A minibinder against a clostridial phage XkdN-like protein

A phenylalanine, with a glutamate as its neighbour, marked one end of the binding site on the phage XkdN-like protein from Clostridia. From there, a largely helical surface of nonpolar side chains, threonines and a glutamine ran toward the target's C-terminal stretch. Nothing here was measured: the structures were computed, and every outcome was inferred from them.

Target sequence: MAKIIDITDKLNFEQKPQIKIKDTVLTVNDEAVALLEILPKLNGNVTPETISDMCNILFDESEMQKLKKLKLNFEDFTTLVQSAVELVAGGEEPGETATLATT

Starting sequence of the 93-residue minibinder: SSSSSSAARRRVLRILALMKFRLELFMLKKRRRAASTGDEEARREVEEFIEELARMVERIERLAERLERGEDVDAREVRRLARDFRRIMRRRR

The predicted pose of the binder on its target:
Amino acid sequence: MAKIIDITDKLNFEQKPQIKIKDTVLTVNDEAVALLEILPKLNGNVTPETISDMCNILFDESEMQKLKKLKLNFEDFTTLVQSAVELVAGGEEPGETATLATT
Amino acid sequence: SSSSSSAARRRVLRILALMKFRLELFMLKKRRRAASTGDEEARREVEEFIEELARMVERIERLAERLERGEDVDAREVRRLARDFRRIMRRRR
């Protein structure tokens, strides 16, 4: 018989982050798998293709439908993706970097 | 102590990756805007700014490479980088 370990009480299950644009609210995919796919792309060259790939990782199909209705131009689209990446991957201001480097 | 140092190193590497990402997006937006500008002097000024952004990306990449090799990095160096980053990002049109 396989062992079962219940770790429910050790988990947080925080609400997913959201981005509001006018009357539209987009829920961002912050699952561990999404982060693991995003991080290598941050370390590589950032191109329109990379930005599109990140968008598809960060927003599921229902969120993509909401996003498409907004008809964002390129600059606004990249701003949205940047905001979503920062919600999932970081969120610390650059100034806080100095404090972290004192280990 | 090696566990604590490793976690801090990974956090700094992630922050550096996000700074690089922000800079590269800014460069991409500026390149597209410059391509649509008919004024050669204005285009040259934007291209010079893009080169400044590229230099910042190179600084970030070099620091990240040192951290990945396991080198200790001076907190003052990181703070200077962050300060320069904030200064350059405030120069948005």

The binder laid its first helix along the site, with F21 among target L42, V46, M54, Q82 and V85, while its third helix met the C-terminal stretch. Each mutant was compared with the parent sequence, meaning the best design up to that point.

Introduced into this binder, A75M was predicted to be neutral for binding. In the third helix, alanine had touched target A101 and T102, whereas methionine reached L100. Binder I15 also replaced V12 against L100, so contacts seem merely to have been exchanged. The parent sequence was kept.

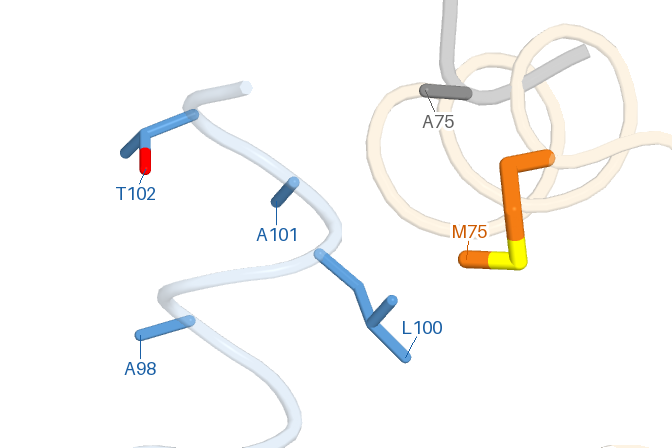
A75M near target L100, A101 and T102, with the old side chain gray, the new one orange and target residues blue. In every panel, a dashed line is a polar contact in that particular model; a bond that most other predictions lack is treated as absent in the text.

V12Y likely left complex formation unaffected in the model. Early in the first helix, tyrosine kept valine's contact with target L100, added T97 and A98, and hydrogen-bonded to the A98 backbone. These additions brought no evident benefit, and valine stayed.

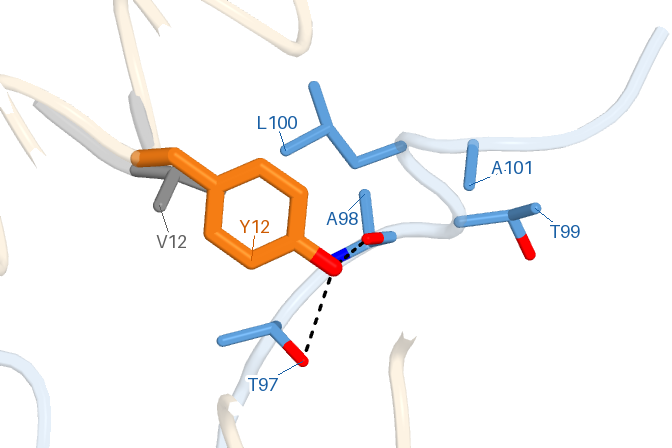
V12Y near target T97, A98 and L100.

According to the structural model, L28A greatly decreased binding. Leucine, farther along the first helix, had rested against target P48 and F74; with alanine, the binder could not be placed reliably. A methyl group was probably too small to cover this nonpolar patch, and the change was discarded.

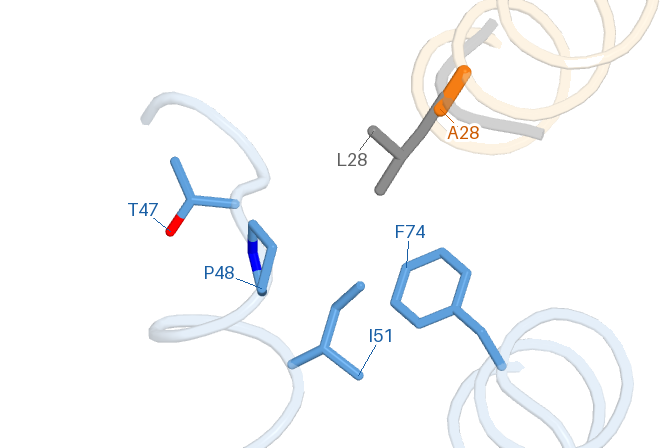
L28A near target P48 and F74.

The V12F, M19Y and L28Y mutant seemed, by prediction, to bind less strongly than the parent sequence. Y28 still met target P48 and F74, but F12 lost valine's contact with L100, and position 19 still made no lasting contact. The binder shifted, bringing its R14 to target L39 and A89. The rings may have fitted poorly, though none could be blamed individually, and none was kept.

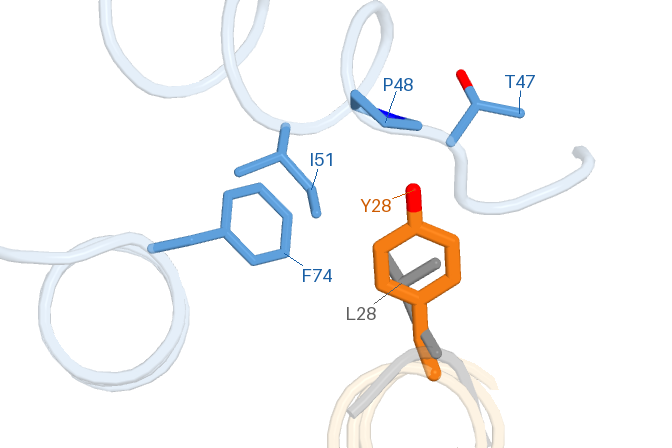
L28Y near target P48, I51 and F74.

R32H was a predicted improvement for binding. Histidine, like arginine, lay against target F74, and its compact ring may have suited that aromatic surface better. Elsewhere, binder R14 gained contact with target L39 and a hydrogen bond to the A89 backbone, and binder K20 reached N43, although L28 left F74. This mutant became the parent sequence.

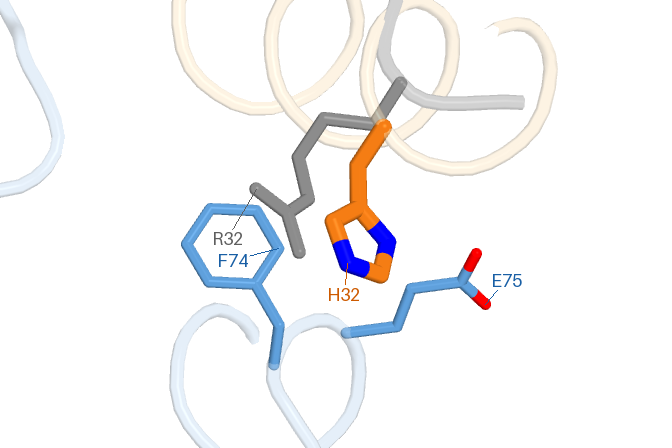
R32H near target F74 and E75.

Together, R11W and A17R likely disfavored the modelled complex. Both first-helix positions had only grazed the target. W11 now lay against target E92 and R17 hydrogen-bonded to N43, but the binder's R14 lost L39 and its K20 lost N43. The new contacts may have displaced useful ones, and the pair was dropped.

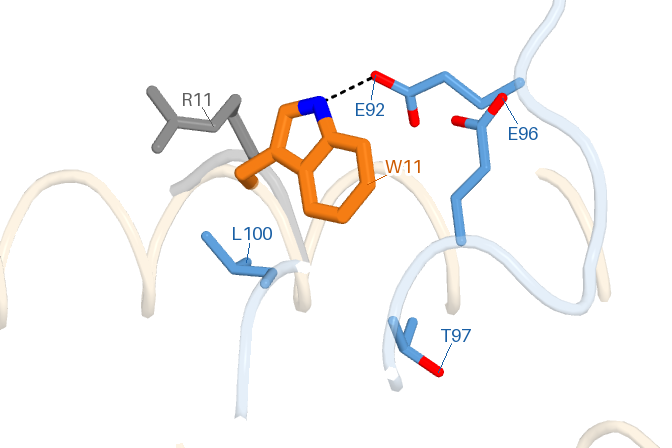
R11W near target E92 and L100.

In the structural model, K29A with A82I decreased binding. The first-helix lysine had touched target E75 and T78 and hydrogen-bonded to T79, whereas alanine retained only E75. In the third helix, I82 gained target P94, while binder F21 lost target Q82. The missing hydrogen bond was a plausible but unisolated cause, and the parent sequence stood.

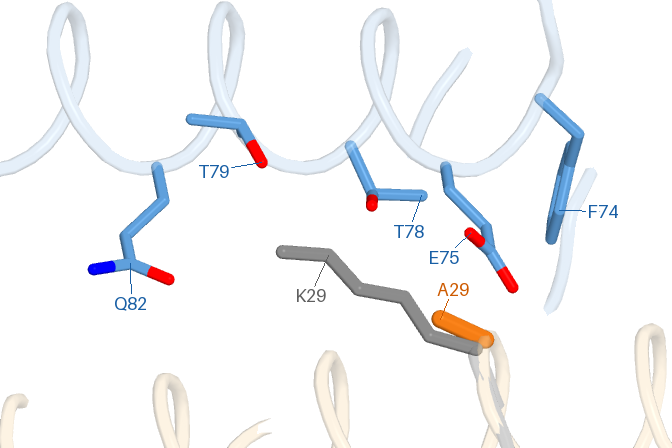
K29A near target E75, T78 and T79.

It seemed from the prediction that the R11Q, L18E and L28F mutant bound far less strongly than the parent sequence. No reliable placement emerged. R11 had been marginal, but L18 had covered target L42 and A89, and L28 had covered V46, T47 and P48. A charge against nonpolar surface or a rigid ring at position 28 could each have been responsible. All were discarded.

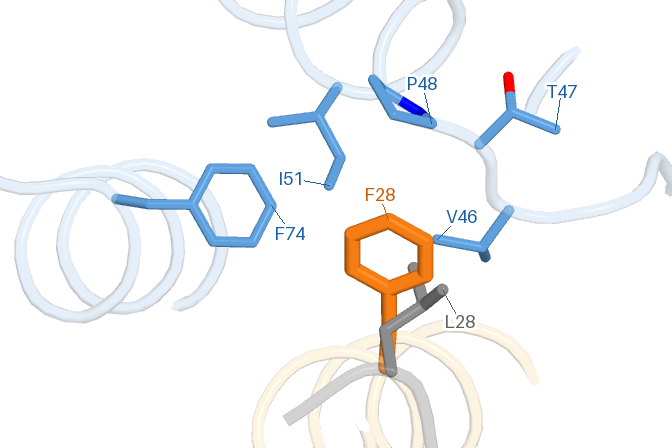
L28F near target V46, T47 and P48.

Introduced together, M19F, K29E and R33I were a large predicted setback. F19 gained target P94, but E29, although hydrogen-bonded to T78, lost T79 and brought negative charge close to E75. I33 also gave up arginine's salt bridge with E75. Attraction to this glutamate had apparently turned into repulsion, and the mutant was set aside.

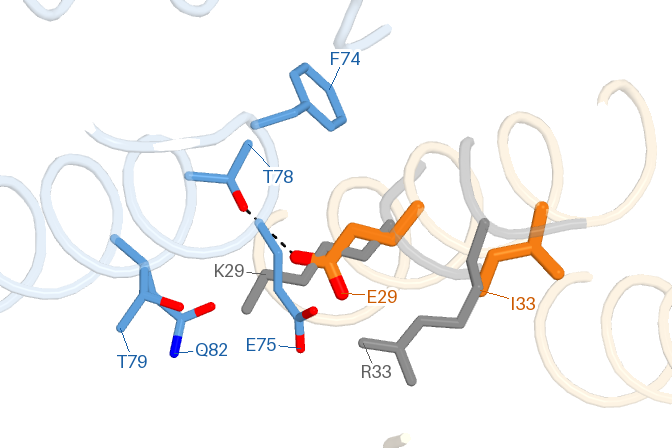
K29E and R33I near target E75, T78 and T79.

R11K with I15N likely left formation of the modelled complex unaffected. K11 made no lasting contact, and N15 only brushed target E92 and L100, where isoleucine had rested on E92. Binder V78 gained target A101. This part of the first helix appeared to contribute little, and the parent sequence remained.

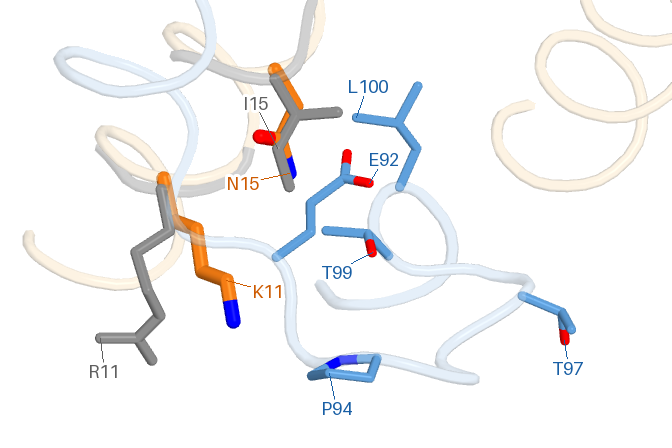
R11K and I15N near target E92 and L100.

According to the model, S5P, M19E and F85I together increased binding. None of these positions, two in the first helix and one in the third, held a lasting target contact in either parent or mutant, so the contacts did not explain the gain. All three changes were carried forward.

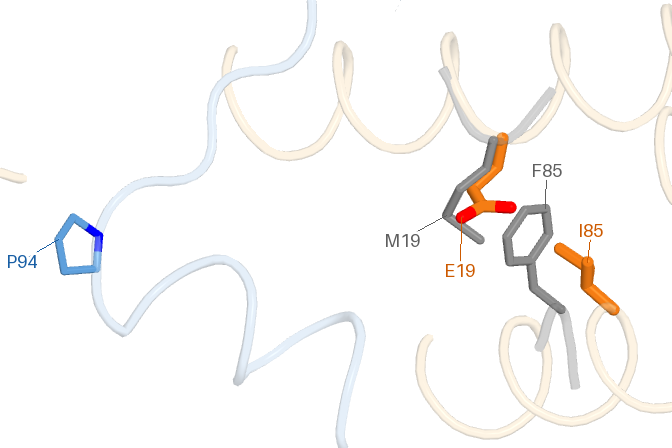
M19E and F85I near target P94.

The R33M mutant appeared in the prediction to bind less strongly than the parent sequence. Uncharged methionine lost the salt bridge with target E75 and found no other partner, while binder I15 left target L100. This single change suggested that the positive charge mattered, and arginine was retained.

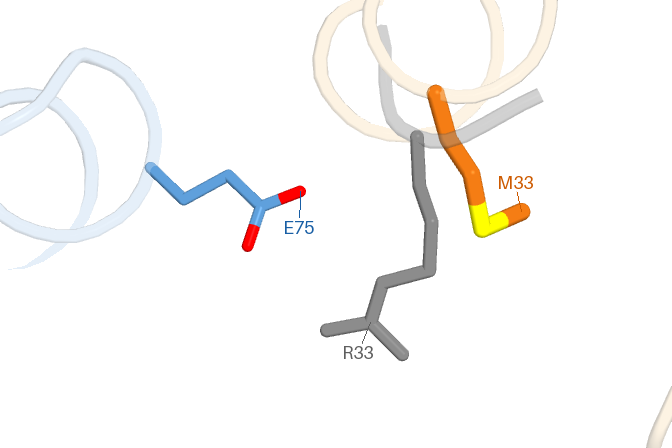
R33M near target E75.

Introduced as a pair, L25V and K29Q were a predicted improvement. The smaller V25 kept target T78 and Q82 but released I51, which binder F21 reached as the binder shifted. Q29 preserved lysine's hydrogen bond to T79 and added bonds to T78 and the E75 backbone. An amide, able both to donate and to accept, plausibly suited these threonines, although the two changes could not be separated. This mutant became the parent sequence.

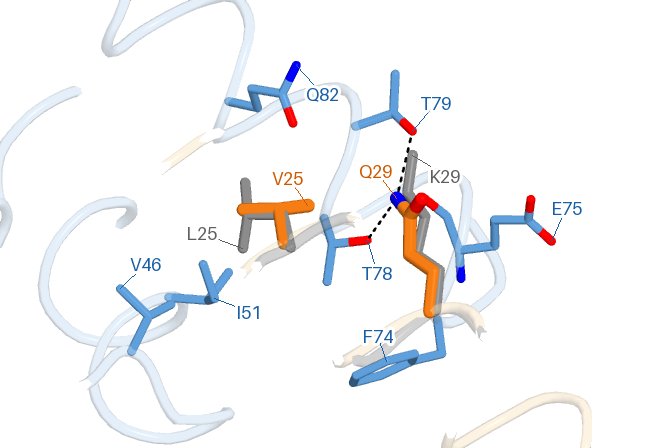
L25V and K29Q near target I51, E75, T78, T79 and Q82.

F21Y, E24L and R79L together likely disfavored complex formation in the model. Y21 kept phenylalanine's partners and L24 still touched target V46, but third-helix L79 lost A101. Binder K20 exchanged its hydrogen bonds to the L42 and G44 backbone for one to the N43 backbone, and V25 lost Q82. A hydroxyl in a mostly nonpolar pocket may have contributed, and the changes were dropped.

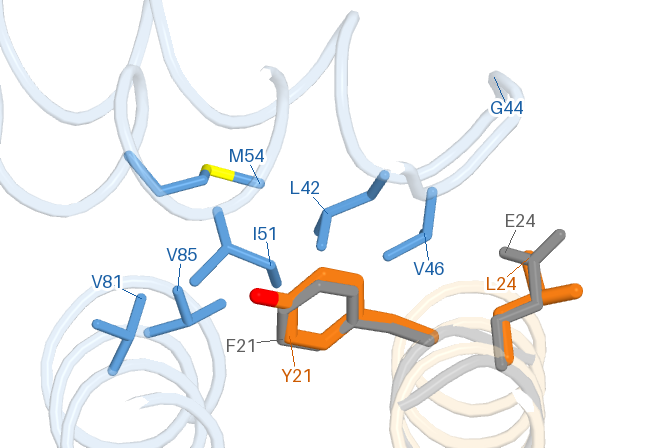
F21Y and E24L near target L42, V46, I51, M54 and V85.

By the structural model, I15T, R83N and I85V left binding about the same. Isoleucine 15 had by then lain against target E96 and L100, whereas threonine only skimmed E92. The two third-helix positions had no lasting contact before or after. Position 15 again appeared tolerant, and the parent sequence was kept.

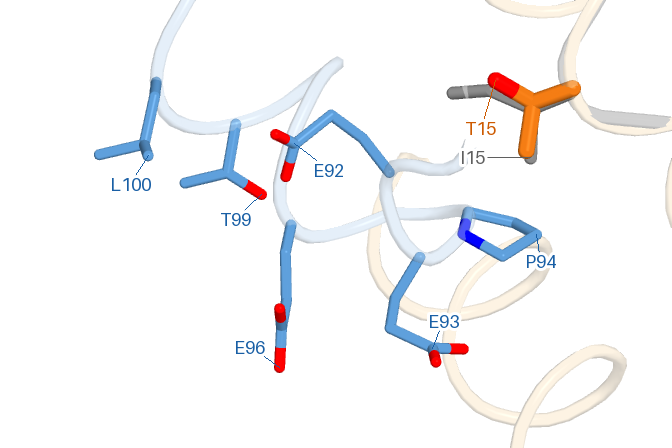
I15T near target E92, E96 and L100.

It seemed that the Q29H mutant bound less strongly in the model than the parent sequence. Histidine kept the hydrogen bonds to target T78 and the E75 backbone but lost the one to T79, and added contact between binder R33 and E75 did not compensate. Since alanine and glutamate had also missed T79, that bond probably mattered. Glutamine stayed.

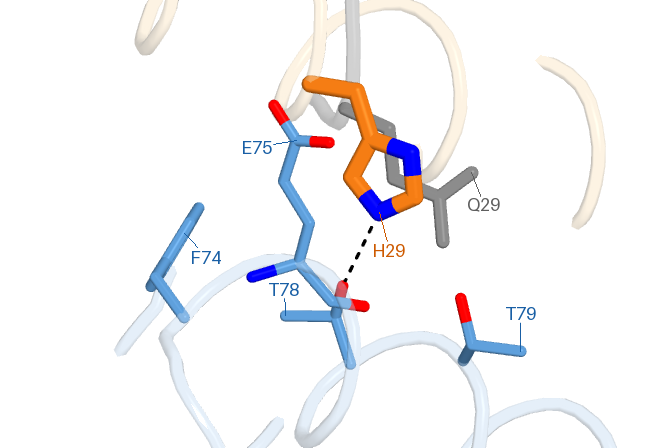
Q29H near target E75, T78 and T79.

The best design carried S5P, M19E, L25V, K29Q, R32H and F85I. It was predicted to bind far better than the start, with a confidently modelled interface.

Final sequence: SSSSPSAARRRVLRILALEKFRLEVFMLQKRHRAASTGDEEARREVEEFIEELARMVERIERLAERLERGEDVDAREVRRLARDIRRIMRRRR

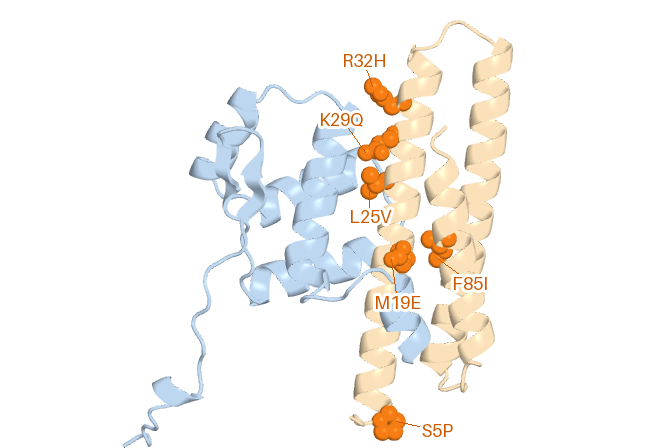
The final complex, with the target pale blue, the binder pale orange and side chains differing from the start as orange spheres.

Overall, the predictions favored a first helix with nonpolar side chains against the target's nonpolar patches: L18 on L42 and A89, F21 in the pocket lined by L42, V46, I51, M54 and V85, and L28 on P48 and its neighbours. Around these, binder R14 and K20 hydrogen-bonded to target backbone, and R22 paired with E86. Toward target F74 and E75, the models preferred histidine at binder position 32, a positive charge at 33, and a side chain at 29 that reached T79, best of all glutamine accompanied by valine at 25.

The predictions argued against shrinking L28 to alanine or removing the charge at 33. On the weaker evidence of combined changes, they also disfavored aromatic rings at 28, glutamate at 18 or 29, and tyrosine at 21. Extra contacts with the target's C-terminal stretch brought no predicted gain.